The target is a helix-turn-helix domain-containing protein from Gammaproteobacteria.

Target sequence: IPADPLVGIHEHPAQPWSLESLAARAGMSRSAFARSFHDTVGCTPGQYLQDWRIALVQRGLRQGRPLKQLADEVGYAGEAALSRAFKAQVGHSPRMWRKSSL

Starting nanobody, numbered sequentially along the chain: QVQLQESGGGLVQAGGSLRLSCAASGSTIGIKFMGWYRQAPGKEREQVAGIELFDDTNYADSVKGRFTISRDNDTVYLQMNSLKPEDTAVYYCAARVFGSSTGPDSPDYWGQGTQVTVSS

Folding the sequences together gives this model.
């Protein structure tokens, strides 16, 4: 898989990436890109994007940064949307996770 | 898929040092966590040290100040200093990956383990 889609996700996590836009960045059709990404990375592009965004939020929470700012930075509509995604992925709310990680 | 291969275990006297290595291969771009776990006979497997995606590290209280986890590309190391007999265990390398379907704190892949034995 070309490196450009991963660089895009890593550098611009808030961008509303789609399978189409990532595939275009790789110079590939949607289906070829989806298969190549899964074969190389081990998950779907959507799963990767969501995990990357949550990882960035975890780093920001450890640095003491406010959840509202982090939601905006990684592309969630607001704190509520980020909190739901975070709990689904991590198993705990951001507040609870921050408390247990400190 | 990810494969993990540990090395560096062995027999050492109390007070000594060992360095464990874990080489990851396969879909390593997808790794977001690597860590070391250990299991002594008759005990549950416990996390010893971990290194997160942005190189944040964590340690079990029982090894803080004695063990250091580090990473060089797809290889993770555990430097174990001031070893004690209670550090005797099978040490396992483990990884979590993006898109994991296991529990949020459960590793997705495990190595075969390497024995560390600390004699008095």
């Amino acid at each position: 898989i070309p490196a450009d889609p991963l660089v895009g996700i890593h550098e611009h996590p808030a961008q509303p990436w789609s399978l189409e836009s990532l595939a275009a960045r790789a110079g590939m059709s949607r289906s070829a890109f989806a298969r190549s990404f899964h074969d190389t990375v081990g998950c779907t592009p959507g799963q990767y994007l969501q995990d990357w965004r949550i990882a960035l939020v975890q780093r920001g929470l450890r640095q003491g940064r406010p959840l509202k700012q982090l939601a905006d930075e990684v592309g969630y509509a607001g704190e509520a949307a980020l909190s739901r995604a975070f709990k689904a992925q991590v198993g705990h709310s951001p507040r609870m996770w921050r408390k247990s990680s400190l | 898929q990810v494969q993990l291969q540990e090395s560096g275990g062995g027999l050492v006297q109390a007070g000594g040092s060992l360095r464990l290595s874990c080489a990851a291969s396969g879909s390593t771009i997808g790794i977001k966590f690597m860590g070391w776990y250990r299991q002594a006979p008759g005990k549950e497997r416990e996390q010893v040290a971990g290194i997160e995606l942005f190189d944040d590290t964590n340690y079990a209280d029982s090894v803080k100040g004695r063990f250091t986890i580090s990473r060089d590309n797809d290889t993770v190391y555990l430097q174990m200093n001031s070893l004690k007999p209670e550090d005797t265990a099978v040490y396992y390398c483990a990884a979590r990956v993006f898109g994991s379907s296991t529990g949020p704190d459960s590793p997705d892949y495990w190595g075969q383990g390497t024995q560390v034995t600390v004699s008095s």

Every structure and effect described here is a computational prediction, and none has been confirmed by experiment.

## A charge in CDR2

What happens with E52V + P107A, when the binder's E52 forms a salt bridge with target R62 and its P107 makes no lasting contact?

Computed binding is about unchanged, and the parent sequence, the best design so far, stays. V52 and binder N58 now lie against target L102, while A107 remains free. The salt bridge seems dispensable, or the new packing offsets its loss.

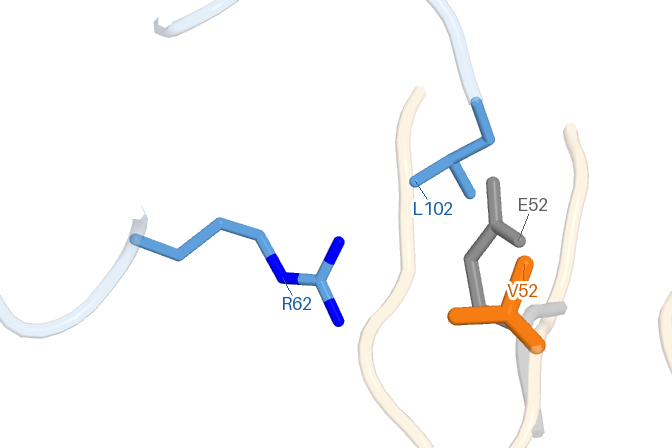
E52V near target R62 and L102, with the old side chain gray, the new one orange and target residues blue. Each close-up shows one of several predicted models, with close polar atoms joined by dashes; only those that persist from model to model count as bonds in the text.

## Position 27

Binder S27, in CDR1, only grazes target D39, T40 and V41. Does S27G make a difference?

Computed binding goes down. G27 just brushes T40. Such faint contacts explain little, though glycine may make the loop too flexible.

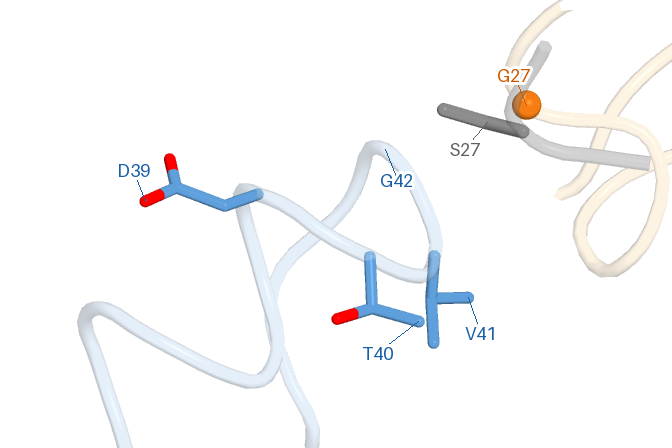
S27G beside target D39, T40, V41 and G42.

## The ring at 54

Binder F54, in CDR2, rests against W52, A55, L56 and R59 on a target helix. How does F54M fare?

It is predicted to bind far more weakly, with no reliable placement on the target. Methionine is hydrophobic too, but its flexible chain probably cannot cover this patch as a flat ring does.

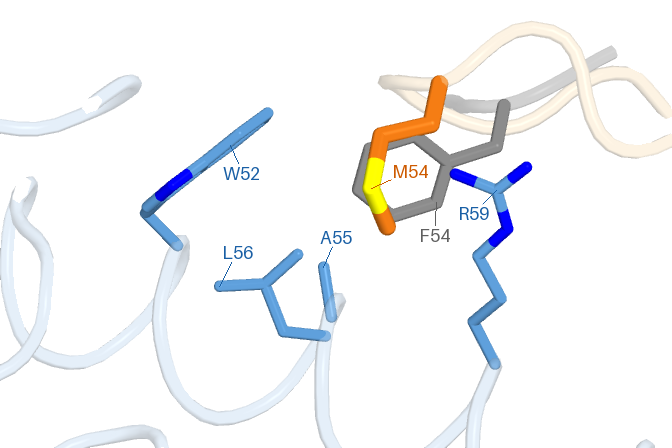
F54M with target W52, A55, L56 and R59.

## A glycine in CDR3

The backbone of binder G99 hydrogen-bonds to target D51. What does G99N do?

Computed binding goes down sharply, and the binder's position becomes uncertain. A close backbone approach may leave no room for a side chain, or the loop may need a bend that suits glycine.

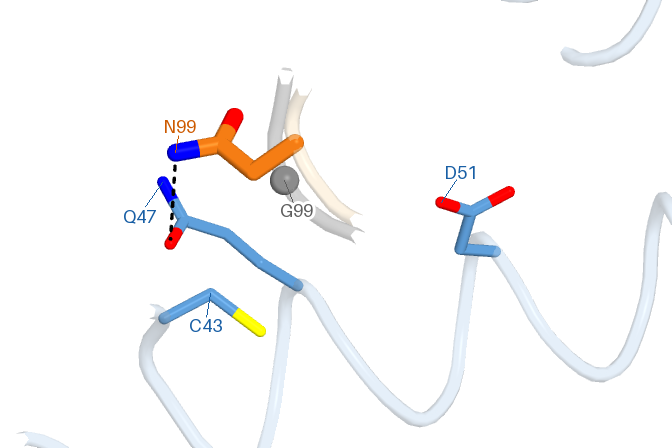
G99N near target C43, Q47 and D51.

## The ring at 98

What about F98W, at a CDR3 residue that nestles against target Y48, D51 and W52?

This design comes out far behind in the prediction and has no dependable binding mode. The larger indole may overfill a space that fits phenylalanine closely.

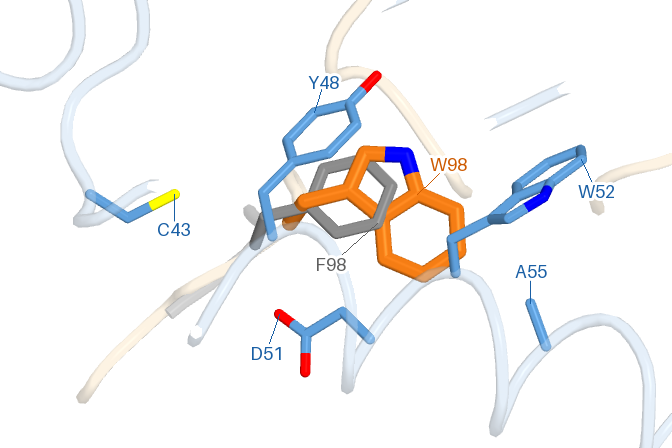
F98W among target C43, Y48, D51, W52 and A55.

## Neighbors in CDR2

Binder L53 leans on target W52, and binder F54 covers target W52, A55, L56 and R59. Can L53Y + F54L move the aromatic ring over by one position?

The pair is predicted to impair binding severely, leaving no trustworthy complex. Loss of the ring at 54 could be enough, as F54M suggests, but the tyrosine's share is unknown.

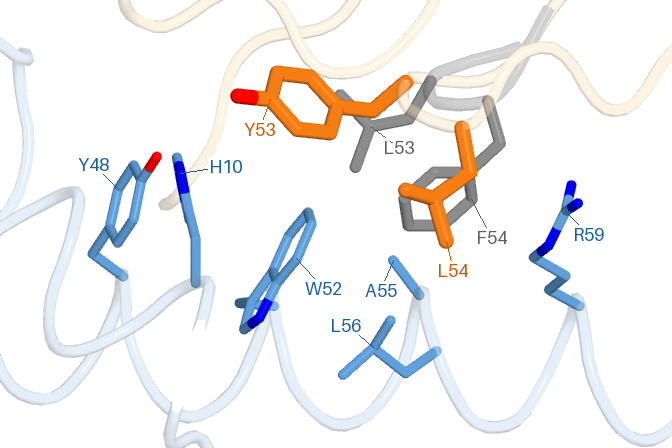
L53Y + F54L facing target Y48, W52, A55, L56 and R59.

## Two loops at once

Binder S27 skims target D39, T40 and V41, while binder P104, in CDR3, sits against target V90. What comes of S27G + P104Y?

The design is predicted to bind more weakly. Y104 still meets V90, and G27 has no lasting contact. Since S27G also falls behind alone, the tyrosine need not be responsible.

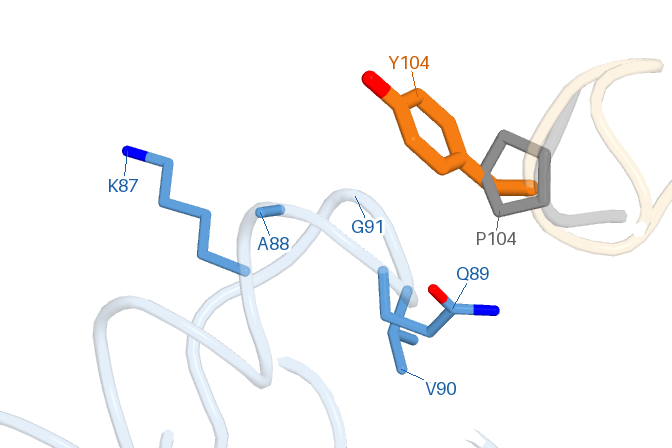
P104Y beside target A88, Q89, V90 and G91.

## Position 100

Binder S100, in CDR3, lies at the fringe of target D51. How does S100Y affect the interface?

Computed binding goes down, so the starting sequence remains the parent. Y100 finds no steady partner on the target, and its bulk may disturb the loop that presents F98 and G99.

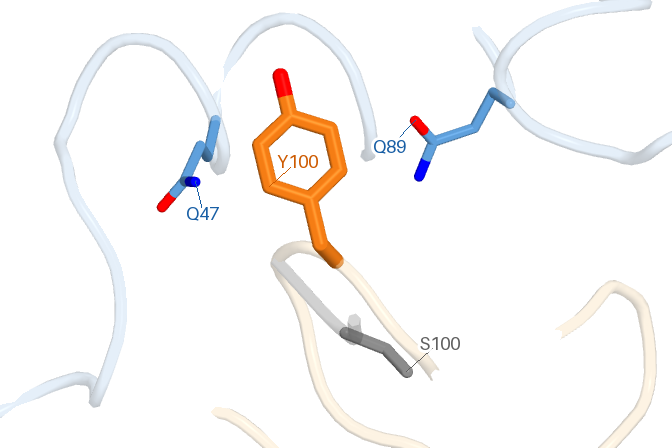
S100Y with target Q47 and Q89.

## A glycine in CDR1

What follows from G30R, where the binder's G30 makes only glancing contact with target V41?

The prediction puts it far behind, with no well-defined complex. A long, charged side chain is probably a poor partner for this nonpolar valine.

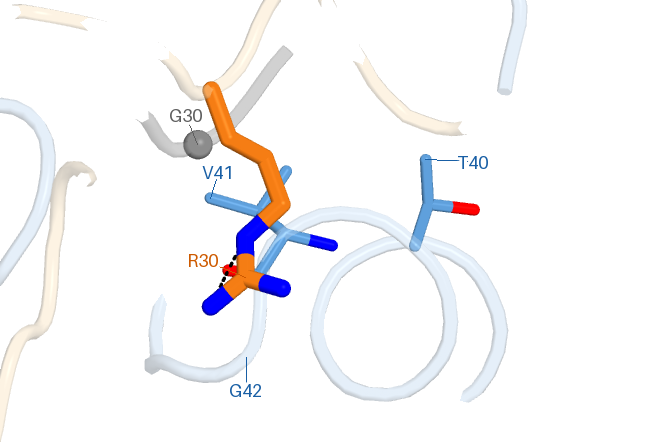
G30R near target T40, V41 and G42.

## Position 29

Binder I29, in CDR1, lightly touches target L6, T40, V41 and Y48. What does I29A change?

Computed binding holds about level, and the substitution is not kept. A29 settles against T40 and V41, while binder S27 meets V41 and hydrogen-bonds to the target's D39 backbone. Binder E52 loses its salt bridge with target R62, so gains and losses may cancel.

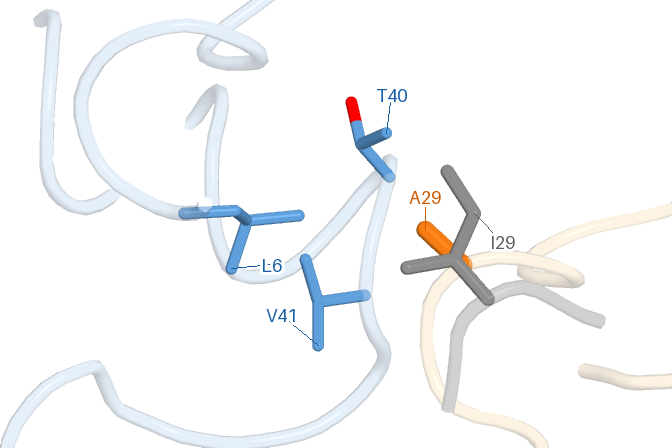
I29A beside target L6, T40 and V41.

## Positions 30 and 52

Binder G30 hardly reaches target V41, and binder E52 pairs with target R62. How does G30L + E52W compare?

It is predicted to bind more tightly and becomes the parent sequence. The binder shifts on the target: L30 packs against V41, and the new tryptophan against Q58 and V90. Binder K32 now presses on target D51 and hydrogen-bonds to Q89, binder L53 reaches target A55, and binder F98 leaves target W52. Added hydrophobic contact is a likely reason, though neither substitution can be credited alone.

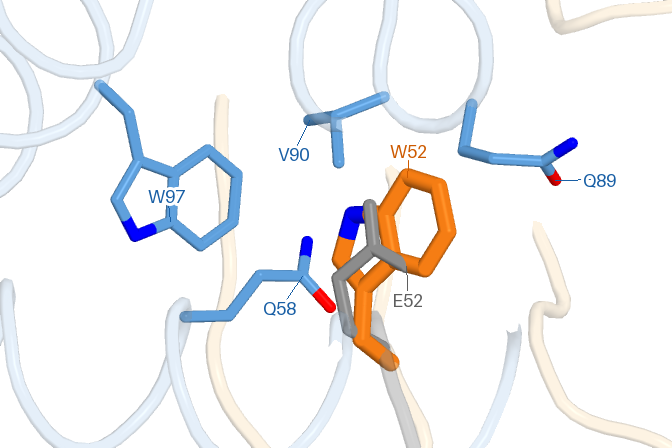
E52W with target Q58, Q89, V90 and W97, the earlier binder superimposed on the new pose.

## A proline in CDR3

In the new parent sequence, binder P104 rests on target V90 and G91. What is the effect of P104H?

The two come out about even in the prediction, and proline stays. H104 keeps only the contact with G91, so a compact ring may be an adequate stand-in here.

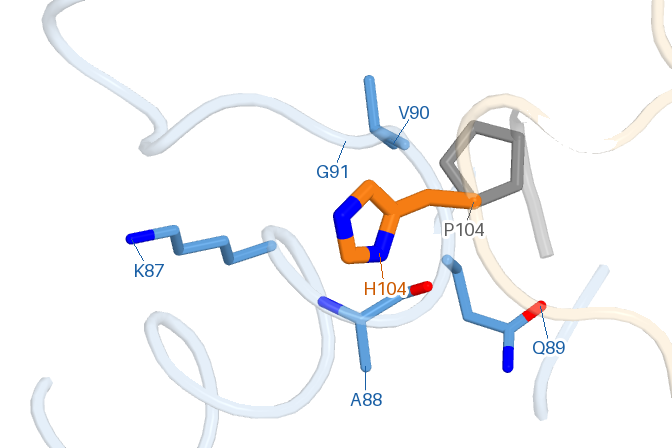
P104H near target A88, Q89, V90 and G91.

## Positions 54 and 56

Binder F54 lies over target W52, A55, L56 and R59, and binder D56, also in CDR2, touches target R62 and W97. Where does F54L + D56Y lead?

Computed binding goes down steeply, and no convincing arrangement emerges. This again fits a need for the ring at 54, although tyrosine at 56 may contribute.

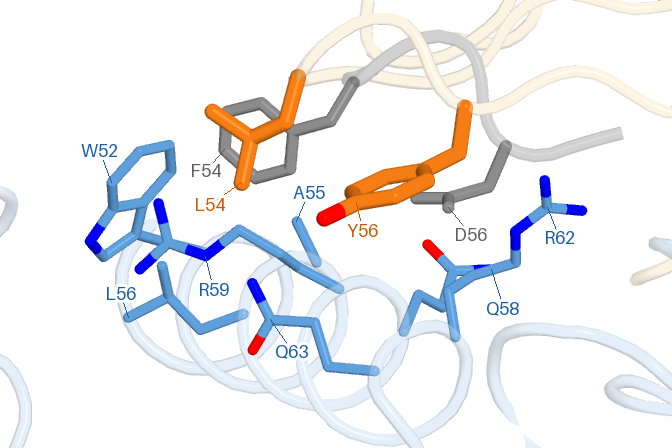
F54L + D56Y along target W52, A55, L56, R59 and R62.

## Leucine at 104

How does P104L fare at the binder's contact with target V90 and G91?

It is predicted to impair binding. L104 loses both contacts and only grazes target A88. Given the histidine result, shape probably matters more here than hydrophobicity.

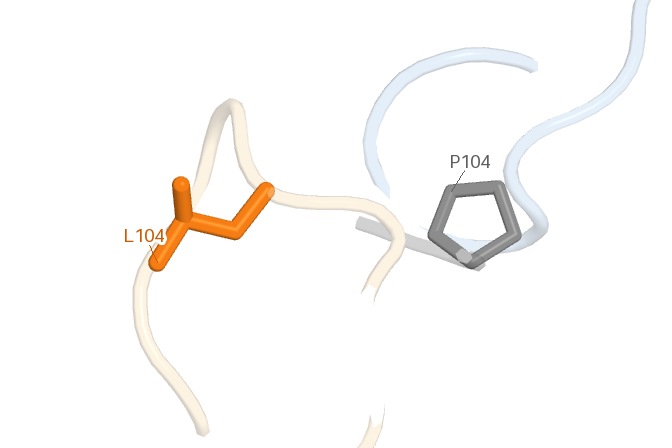
P104L, with the parent superimposed on the new pose and no target residue near enough to draw.

## A hydroxyl at 98

Binder F98 now packs against target Y48 and D51. Does the single hydroxyl added by F98Y matter?

The design is predicted to bind much more weakly and cannot be placed with confidence. Together with F98W, this suggests a snug site with no room for a larger or more polar ring.

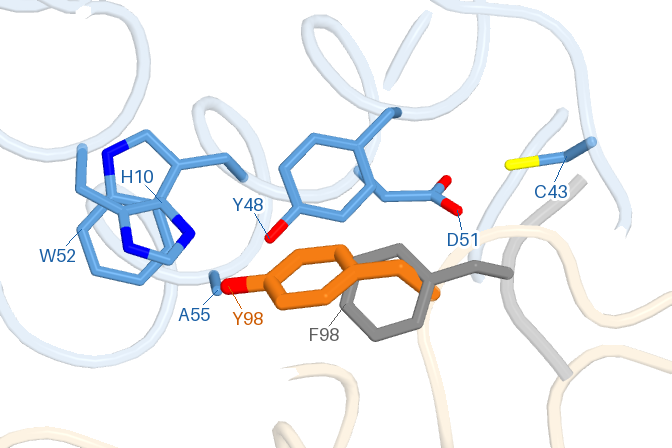
F98Y among target H10, Y48, D51, W52 and A55.

## Positions 52 and 58

The binder's W52 contacts target Q58 and V90, and its N58, in CDR2, contacts target W97. What happens with W52E + N58Y?

It comes out far behind in the prediction, without a credible complex. Removing the tryptophan may undermine the shifted pose, or tyrosine may crowd target W97. The starting design accommodates E52, so glutamate is not ruled out in every setting.

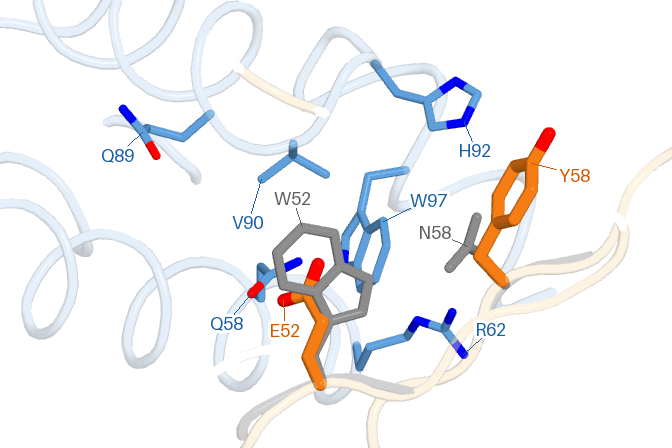
W52E + N58Y laid onto the parent's pose, with target Q58, R62, V90 and W97.

## Longer side chains in CDR2

What does F54W + D56E do, with binder F54 on target W52, A55, L56 and R59, and binder D56 against target R62 and W97?

Computed binding goes down. W54 keeps its predecessor's contacts except L56, and binder L53 loses target W52. E56 retains both partners and adds a salt bridge with R62. An aromatic ring at 54 may preserve the pose while fitting less well, but the two effects cannot be separated.

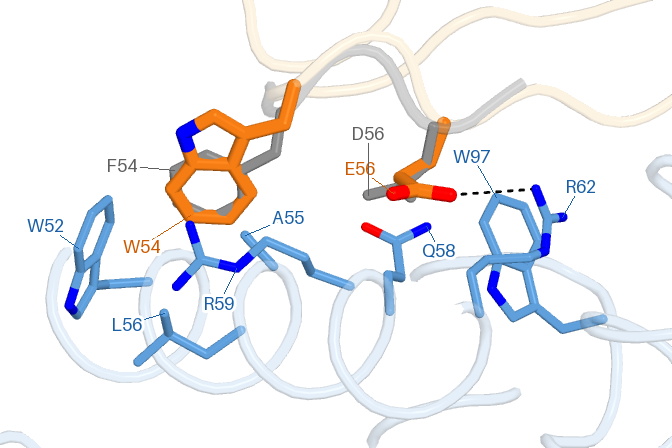
F54W + D56E with target W52, A55, L56, R59, R62 and W97.

## An amide at 56

Binder D56 sits against target R62 and W97. What if D56N removes its charge?

This is predicted to improve binding, and the design becomes the parent sequence. N56 keeps W97 but leaves R62, while binder Y59 gains target L102 and binder L53 loses target W52. A neutral amide may be easier than a carboxylate to bury beside tryptophan.

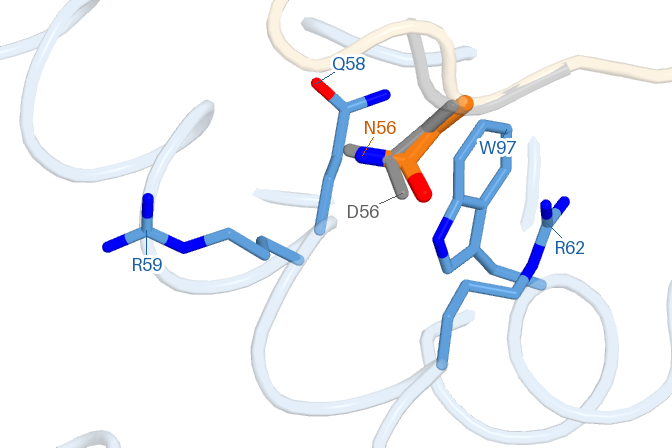
D56N near target Q58, R59, R62 and W97.

## Two serines

Binder N56 touches target W97, and binder P104 touches target V90 and G91. How does N56S + P104S turn out?

It is predicted to bind more weakly and is not kept. S56 contacts R62 and W97, and binder L53 regains target W52, but S104 merely brushes target A88. The resemblance to P104L points toward position 104, without isolating it.

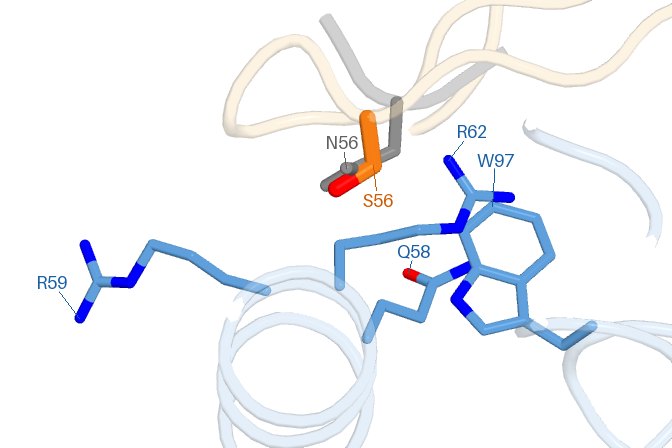
N56S beside target Q58, R59, R62 and W97.

## What the target asks of a binder

The best design carries G30L + E52W + D56N. Its modelled interface is confident, and it is predicted to bind far more tightly than the starting nanobody.

Final sequence: QVQLQESGGGLVQAGGSLRLSCAASGSTILIKFMGWYRQAPGKEREQVAGIWLFDNTNYADSVKGRFTISRDNDTVYLQMNSLKPEDTAVYYCAARVFGSSTGPDSPDYWGQGTQVTVSS

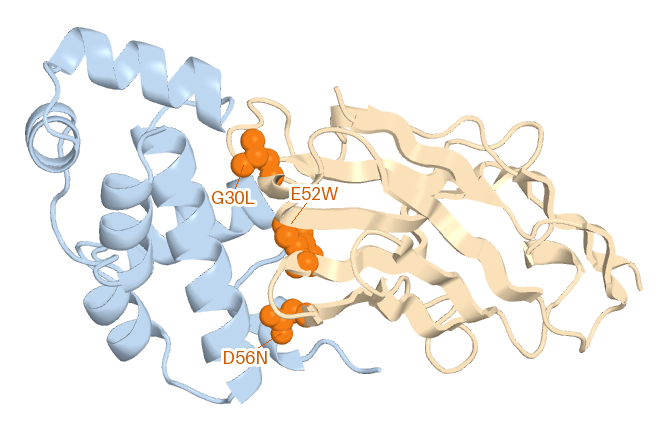
The final complex, with the target pale blue, the binder pale orange and the substituted side chains as orange spheres.

The predictions favor two phenylalanines on the target's helical face: binder F54 over target W52, A55, L56 and R59, and binder F98 against target Y48 and D51. Target D51 also takes a salt bridge from binder K32 and a backbone hydrogen bond from binder G99, where glycine is preferred. Binder K32 and R96 both hydrogen-bond to target Q89.

Around this core, the predictions favor the hydrophobic pair of binder L30 on target V41 and binder W52 on target Q58, V90 and W97. They also favor a neutral asparagine at binder position 56 beside target W97, and proline or histidine at 104 near target G91. A salt bridge with target R62 appears unnecessary.

They weigh most heavily against replacing either phenylalanine, adding a side chain at binder position 99 or putting arginine at 30. Glycine at 27, tyrosine at 100 and leucine at 104 are also best avoided.